The target is a putative pre-16S rRNA nuclease from a Candidatus Saccharibacteria bacterium. The site combines a stretch of strand and loop, which offers exposed backbone and nonpolar side chains, with a neighbouring helical surface bearing both charged and nonpolar groups.

Target sequence: MASTTMQTQINNIFGLDVGNKRVGIAMANTLARLSSPHITLVRDEEFWSKLDNLISEEMVSVLVVGLPRNLDGEDTAQTLATREFVAELKEHFSGEIVMQDEALTSIKAEQELSSRKTQFSKADIDSLAATYILDDYLNEMARG

The starting design was a 66-residue minibinder that met this site with two helices: MSGFERAKQRTIRELRVIVKYLKRKAFDLMIEVDNDPGNSGIRMEHEITKLQVAILNSTLIKVILL

Modelled complex:
Amino acid sequence: MASTTMQTQINNIFGLDVGNKRVGIAMANTLARLSSPHITLVRDEEFWSKLDNLISEEMVSVLVVGLPRNLDGEDTAQTLATREFVAELKEHFSGEIVMQDEALTSIKAEQELSSRKTQFSKADIDSLAATYILDDYLNEMARG
Amino acid sequence: MSGFERAKQRTIRELRVIVKYLKRKAFDLMIEVDNDPGNSGIRMEHEITKLQVAILNSTLIKVILL
Repeated sequence: MASTTMQTQINNIFGLDVGNKRVGIAMANTLARLSSPHITLVRDEEFWSKLDNLISEEMVSVLVVGLPRNLDGEDTAQTLATREFVAELKEHFSGEIVMQDEALTSIKAEQELSSRKTQFSKADIDSLAATYILDDYLNEMARG
Repeated sequence: MSGFERAKQRTIRELRVIVKYLKRKAFDLMIEVDNDPGNSGIRMEHEITKLQVAILNSTLIKVILL
């Protein structure tokens, strides 16, 4: 892997699919703009230390957090829970945090239609869902 | 657009298609490994696919930077 000469130009982005019990994480490079599932973390007592380690290890500069609103764009209970998570996240990450609205609706539909698996774990679904959050952000950024 | 730039953009587009496919394949294989942990053939295919992703994603980045 020839990453040494490109390290100053490579910043990774995480996409986060925040749930009550778990956070699905996807990763993309800002140049390649291709997301992939990375990991799902359980929201236990070690969650913040594990997330901090991942951010540092992957040199993440932006966190894209899915903001789940209903189809009419109105807040739900999960929306409020996600905003509370982001408030706590700001104590752990000083870089840019972006809230991305449309990815969650699109991702939930995509998850329900995925016919390749007779059985997904919830962790697999969460990390895959995070890829769609991150893809939407990357597509909007490229239009700029 | 120059002929070099047209060839570069075509190559980027082609690499994106391939890398996207391989990333999805690697994810599907990971799930298959989890569902059938004793299957050494699926585990090997998963590892090879991850290697292909790493190599070609790195290549895509290098082409973008040309």

All structures and binding outcomes described here are computational estimates, and none was measured.

At the start, the binder's first helix made most of the contacts. Its Arg16 and Lys23 hydrogen-bonded to the backbone of the target's Leu31–Leu34 loop, while its Phe27 and Asp28 reached the helical surface. The binder's second helix rested against the same loop. Each variant was made from the best design so far and compared with it.

## Variant 1: R16L

R16L was predicted to impair binding. Arg16, in the binder's first helix, had hydrogen-bonded to the backbone of the target's Leu31 and Ala32, despite lying near the target's positively charged Arg33. The variant could not be placed with confidence. A leucine side chain cannot donate hydrogen bonds, and their loss probably outweighed any relief from charge repulsion.

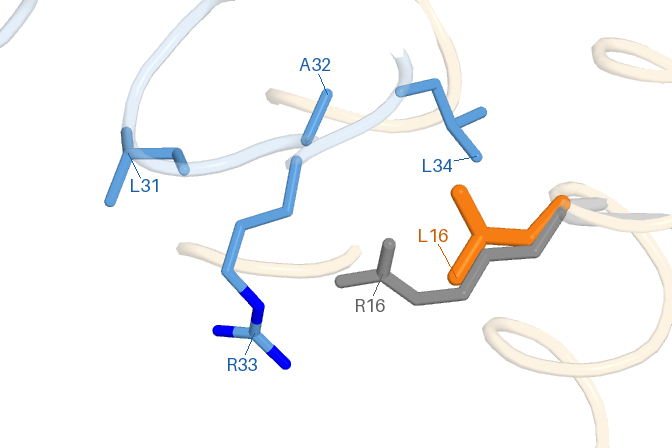
R16L laid onto the earlier pose near target Leu31, Ala32, Arg33 and Leu34, with the old side chain gray, the new one orange and target residues blue. Each close-up shows one of several predicted models, with close polar atoms joined by dashes; some don't hold up in repeat predictions, and the text doesn't count them.

## Variant 2: D34N and L65F

With D34N and L65F together, computed binding went down. The binder's Asp34 had sat near the like-charged target Asp124, and its Leu65 had touched target Met6 and Leu31. No reliable pose emerged. Asparagine should ease the repulsion, whereas phenylalanine may be too bulky for the end of the second helix, but their effects could not be separated.

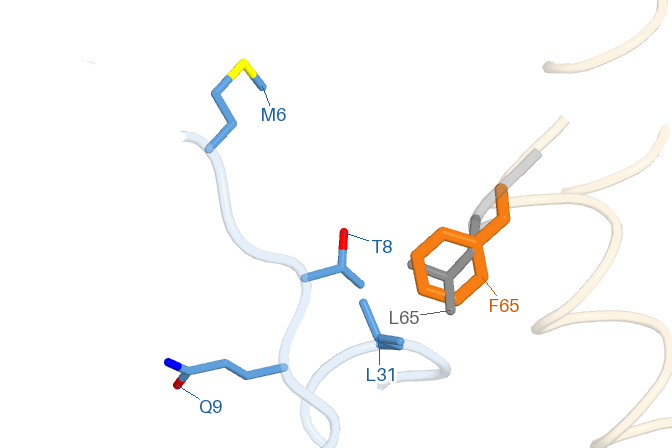
L65F beside target Met6, Thr8, Gln9 and Leu31.

## Variant 3: M30E

The M30E variant underperformed in silico. Met30, in the binder's first helix, had only grazed the target's Asp124. The new pose was uncertain, but bringing a negative charge toward an aspartate is a plausible cause.

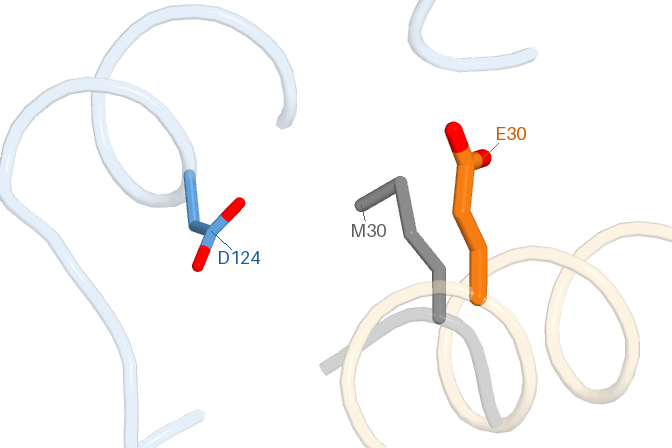
M30E near target Asp124.

## Variant 4: N57V

N57V left computed binding about the same and was not kept. Asn57, in the binder's second helix, had made only marginal contact with target Ala32. Valine offered a nonpolar surface there, but without a dependable pose there was no evidence that it was used.

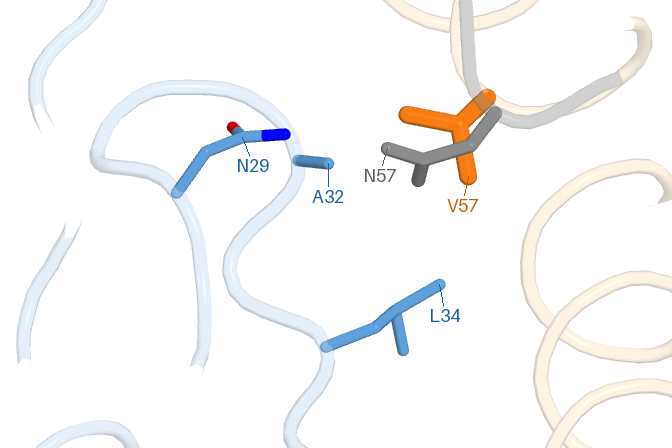
N57V near target Asn29, Ala32 and Leu34.

## Variant 5: S58G and I64D

Combining S58G and I64D made the design less likely to bind, by the model. The binder's Ser58 had no consistent target contact, while its Ile64 lay against target Leu31. The variant's placement was unresolved. Either substitution could have been responsible, since glycine tends to destabilize helices and aspartate is a poor partner for leucine.

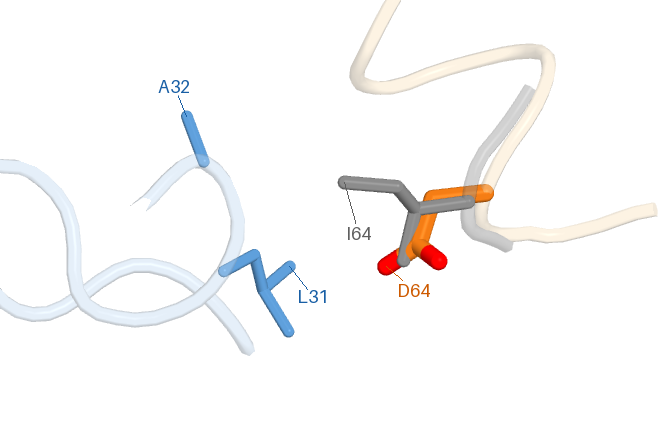
I64D overlaid on the earlier pose beside target Leu31 and Ala32.

## Variant 6: K20R

K20R was predicted to strengthen binding greatly, and this became the best design so far. Lys20, in the binder's first helix, had scarcely reached target Leu34, whereas arginine packed against it. The charge was unchanged, so the gain probably came from arginine's longer reach and broad, flat end covering the leucine. The improvement came even though the binder's Arg16 lost its hydrogen bond to the backbone of target Leu31.

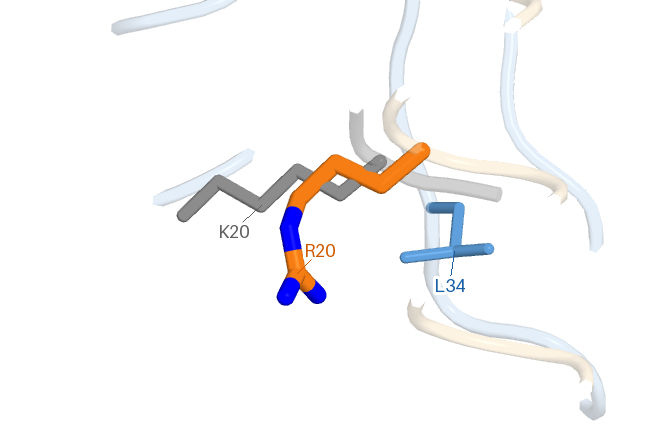
K20R next to target Leu34.

## Variant 7: R24Q

Computed binding fell with R24Q. By this stage Arg24, in the binder's first helix, formed a salt bridge with target Glu112. Glutamine, shorter and neutral, made no lasting contact with the target. The binder's Ile64 picked up contact with target Leu31, but this apparently did not make up for the missing charge pair.

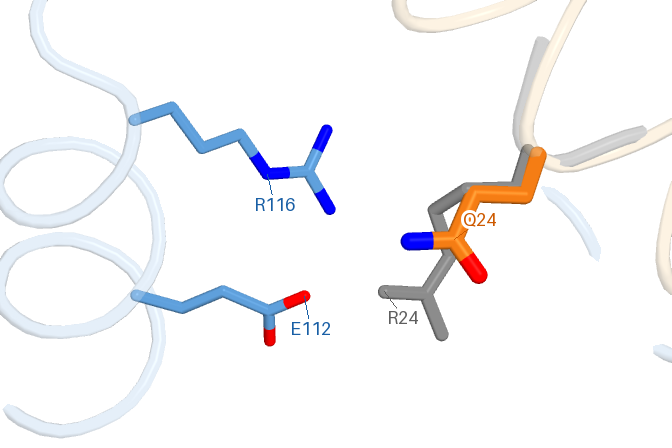
R24Q with target Glu112 and Arg116.

## Variant 8: F27M

F27M was predicted to weaken binding severely. The binder's Phe27 had occupied the middle of the interface, touching target Pro37, Leu113, Asp124 and Leu128, and the model could not settle on a pose without it. Methionine is also nonpolar, but its slender, flexible chain probably could not fill the space as a rigid ring did.

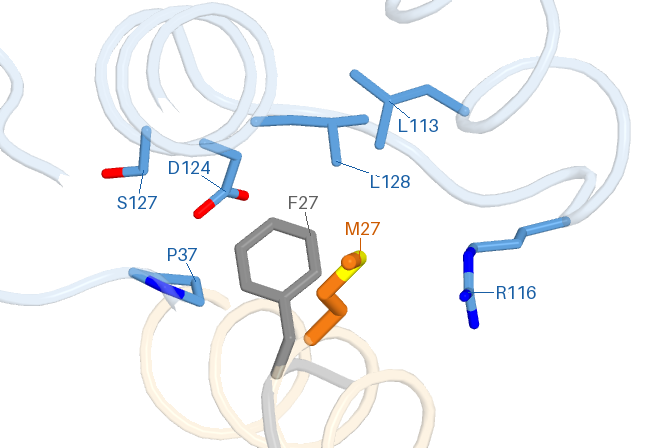
F27M among target Pro37, Leu113, Arg116, Asp124, Ser127 and Leu128.

## Variant 9: D28Y

The D28Y variant outperformed the best design so far by a wide margin in silico and replaced it. The binder's Asp28 had touched target Arg116 and formed a salt bridge with it. Tyrosine gave up that bridge but packed against target Glu112, Leu113 and Arg116, and hydrogen-bonded to Glu112. Charged side chains have nonpolar stems, and a ring lying across them, with its hydroxyl anchored, seems to have been worth more than one ion pair.

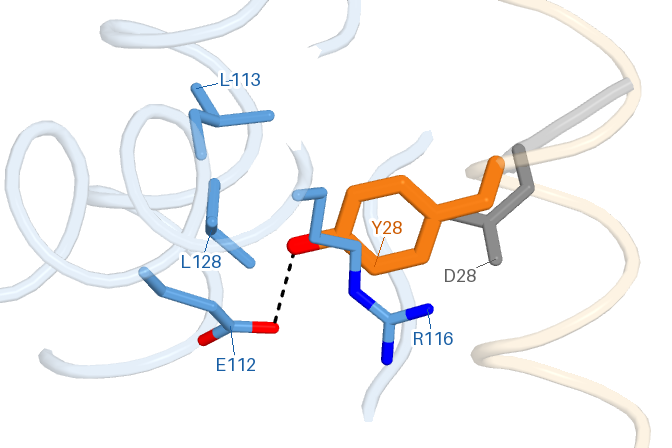
D28Y with target Glu112, Leu113, Arg116 and Leu128.

## Variant 10: K25E

K25E made no appreciable difference to predicted binding and was set aside. The binder's Lys25 had no regular partner on the target, while glutamate formed a salt bridge with target Arg116. Elsewhere, binder Arg24 gained contact with target Leu128, and binder Ile61 lost contact with target Asn29. These shifts may have cancelled, or the bridge may have been too exposed to water to add much.

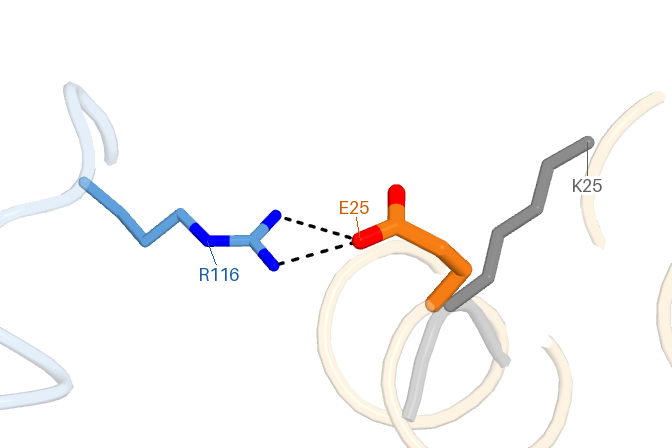
K25E beside target Arg116.

## Variant 11: L60F

With L60F, computed binding dropped sharply. Leu60, in the binder's second helix, had rested on target Ala32, and phenylalanine reached both Ala32 and Leu34. However, binder Phe27 lost contact with target Leu113, and binder Ile61 with target Asn29. The larger ring may have shifted the binder, gaining a local contact at the expense of the overall fit.

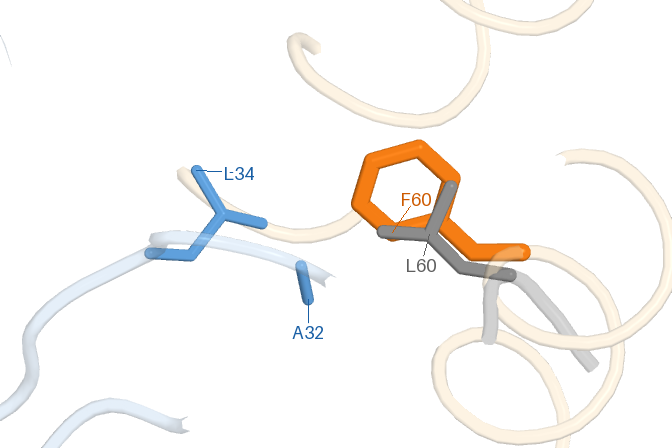
L60F against target Ala32 and Leu34.

## Variant 12: N35S and L60E

The pair N35S and L60E was predicted to impair binding heavily. The binder's Asn35 had touched target Gln119 and hydrogen-bonded to its backbone, and its Leu60 had covered target Ala32. No trustworthy pose was found. Serine may be too short for that hydrogen bond, and glutamate puts a charge at a nonpolar contact, so either could have contributed.

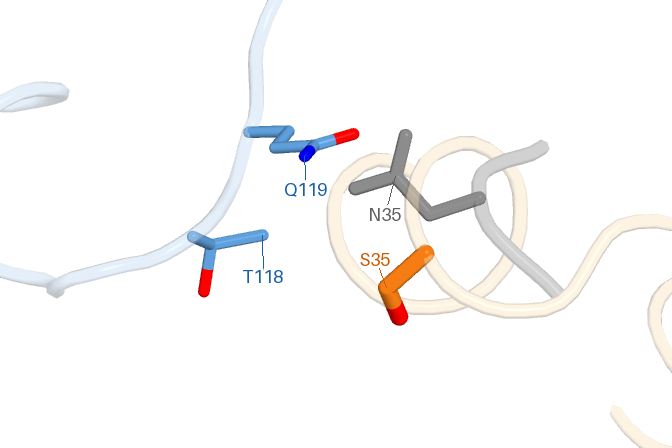
N35S overlaid on the earlier pose near target Thr118 and Gln119.

## Variant 13: K23F and L60I

K23F with L60I left the design far less likely to bind, by the model. The binder's Lys23 had hydrogen-bonded to the backbone of target Leu34 and packed against Leu34 and Ser36, while its Leu60 touched target Ala32. The variant had no clear pose. Phenylalanine cannot supply that hydrogen bond, making it the likelier cause, although the milder change to isoleucine was not tested alone.

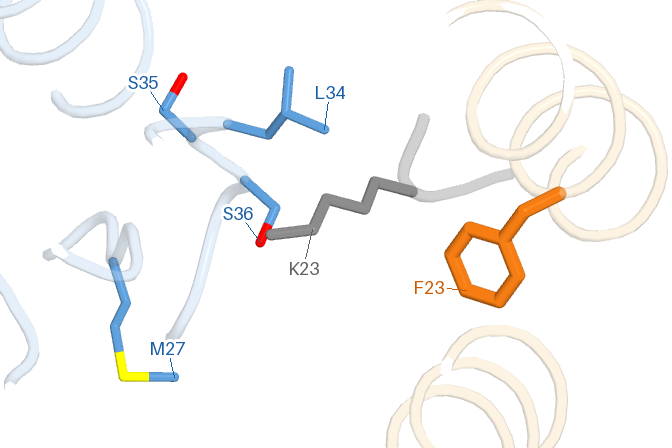
K23F laid onto the earlier pose near target Met27, Leu34, Ser35 and Ser36.

## Variant 14: D34R and L60V

Computed binding went up with D34R and L60V, and both were carried forward in the best design so far. At binder position 34, a like-charge encounter with target Asp124 became a salt bridge. At position 60, the smaller valine kept the contact with target Ala32.

Elsewhere, binder Arg16 regained its hydrogen bond to the backbone of target Leu31, binder Arg24 touched target Leu128, and binder Ile61 touched target Ala32, while binder Asn35 no longer packed against target Gln119. Charge reversal is an appealing explanation, but valine may also have let the helix settle, so neither can be credited alone.

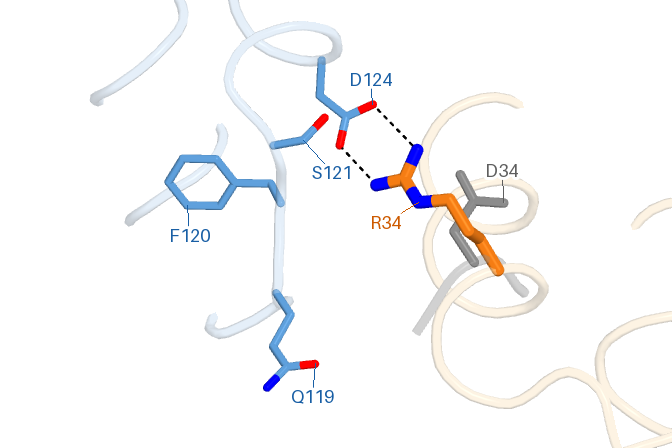
D34R with target Gln119, Phe120, Ser121 and Asp124.

## Variant 15: Y28D and I61H

The variant carrying Y28D and I61H underperformed badly in silico, and its pose was left in doubt. Y28D removed the binder's ring from target Glu112, Leu113 and Arg116, along with its hydrogen bond, undoing an earlier predicted gain. I61H put a more polar residue where isoleucine had met target Leu31 and Ala32. The reversion probably contributed, but histidine's share was unknown.

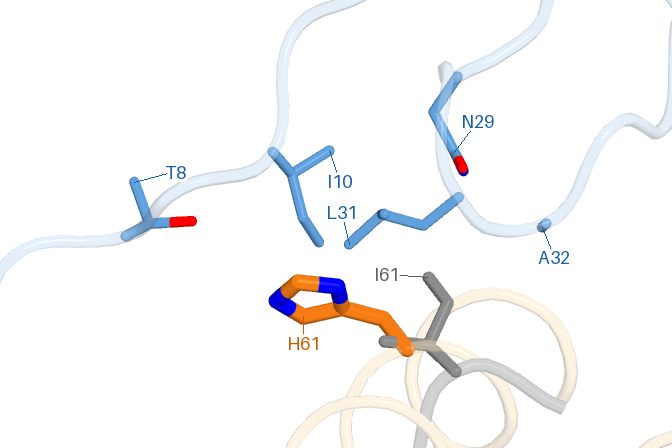
I61H near target Thr8, Ile10, Asn29, Leu31 and Ala32.

## Variant 16: Y28F

Y28F was predicted to weaken binding. The binder's phenylalanine still packed against target Glu112, Leu113 and Arg116, but lacked the hydroxyl to hydrogen-bond with Glu112. Binder Arg24 gained packing with target Glu112, while binder Phe27 lost target Leu113 and binder Ile61 lost target Ala32. This suggests that the hydroxyl mattered in addition to the ring, perhaps by holding the helix in place.

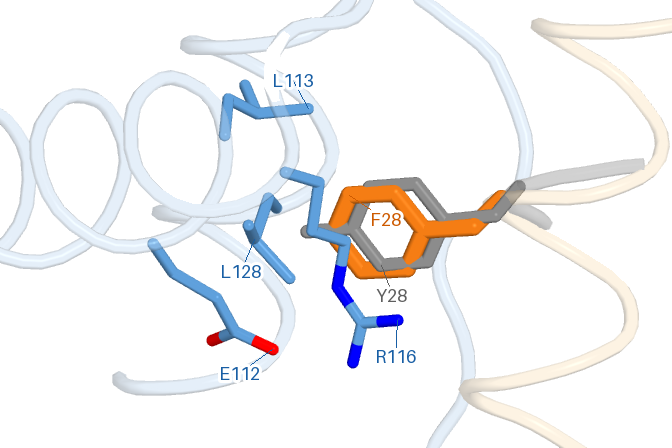
Y28F with target Glu112, Leu113, Arg116 and Leu128.

## Variant 17: R24L

R24L sent computed binding steeply down. The binder's Arg24 had paired with target Glu112 while lying against target Leu128, and the variant could not be positioned reliably. Leucine might suit a nonpolar neighbour, but it cannot form the salt bridge, which probably mattered more.

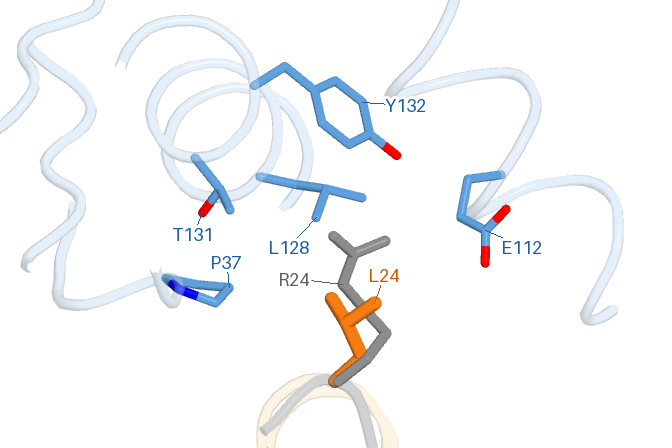
R24L near target Pro37, Glu112, Leu128, Thr131 and Tyr132.

## Variant 18: R24M

R24M made binding much less likely, by the model, and gave no convincing pose. Methionine resembles the flexible stem of the binder's arginine, which had touched target Leu128, but has no charge to offer target Glu112. Together with the glutamine and leucine results, this pointed to a need for the positive charge.

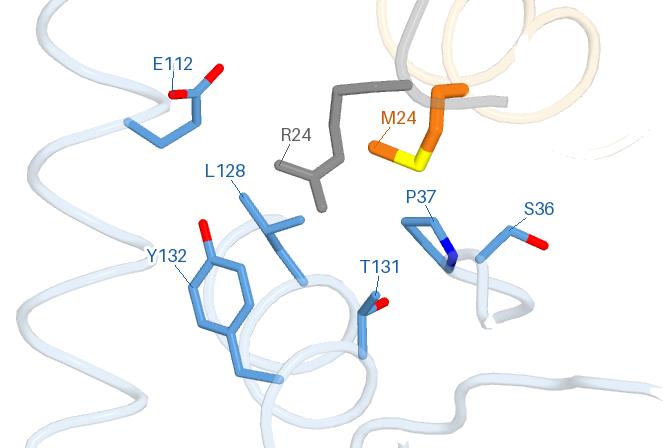
R24M near target Ser36, Pro37, Glu112, Leu128, Thr131 and Tyr132.

## Variant 19: N35L

N35L was predicted to impair binding substantially. Asn35, at the end of the binder's first helix, had hydrogen-bonded to the backbone of target Gln119. The variant's pose was indeterminate. Leucine is similar in size but has no amide, so the missing hydrogen bond is a likely cause, consistent with the earlier variant containing N35S.

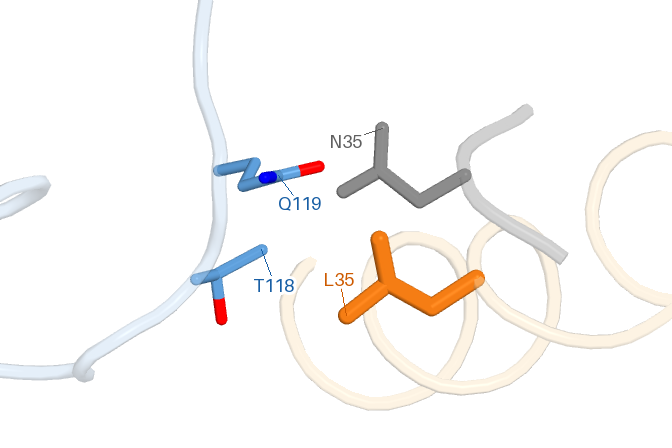
N35L overlaid on the earlier pose beside target Thr118 and Gln119.

## The resulting design

The best design overall was variant 14, carrying K20R, D28Y, D34R and L60V. It far outperformed the starting design in silico, and its interface was predicted with confidence.

Final sequence: MSGFERAKQRTIRELRVIVRYLKRKAFYLMIEVRNDPGNSGIRMEHEITKLQVAILNSTVIKVILL

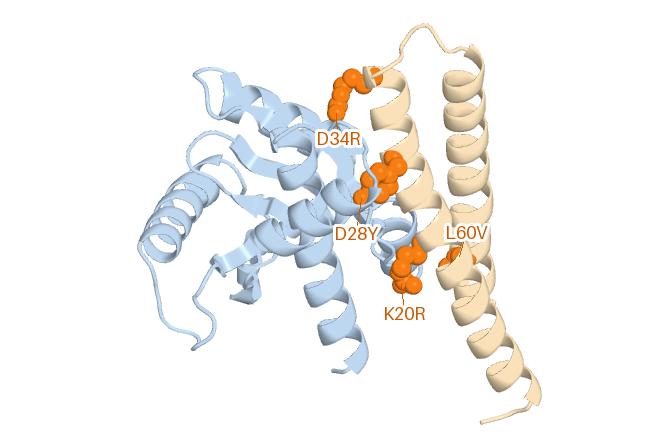
The final complex, with the target pale blue, the binder pale orange and side chains that differ from the start as orange spheres.

## What this target wants from a binder

The predictions favored a first helix with an aromatic centre. Binder Phe27 covered target Pro37, Leu113, Asp124 and Leu128, and binder Tyr28 combined ring packing with a hydrogen bond to target Glu112. Around them, the model preferred arginine at binder position 24, facing target Glu112, and at position 20, covering target Leu34. Arginine at position 34 complemented target Asp124, though it was only tested alongside L60V.

Hydrogen bonds to the target's backbone were also favored, from binder Arg16 and Lys23 to the Leu31–Leu34 loop and from binder Asn35 to Gln119. On the second helix, the best design used aliphatic side chains at positions 60, 61, 64 and 65 against target Leu31 and Ala32, although the evidence there came mostly from paired substitutions.

The predictions argued against replacing the backbone-bonding residues with nonpolar ones, neutralizing position 24, removing the ring at 27 or the hydroxyl at 28, adding negative charge near target Asp124, and putting a bulky ring at position 60. They favored new contacts that left the rest of the interface well seated.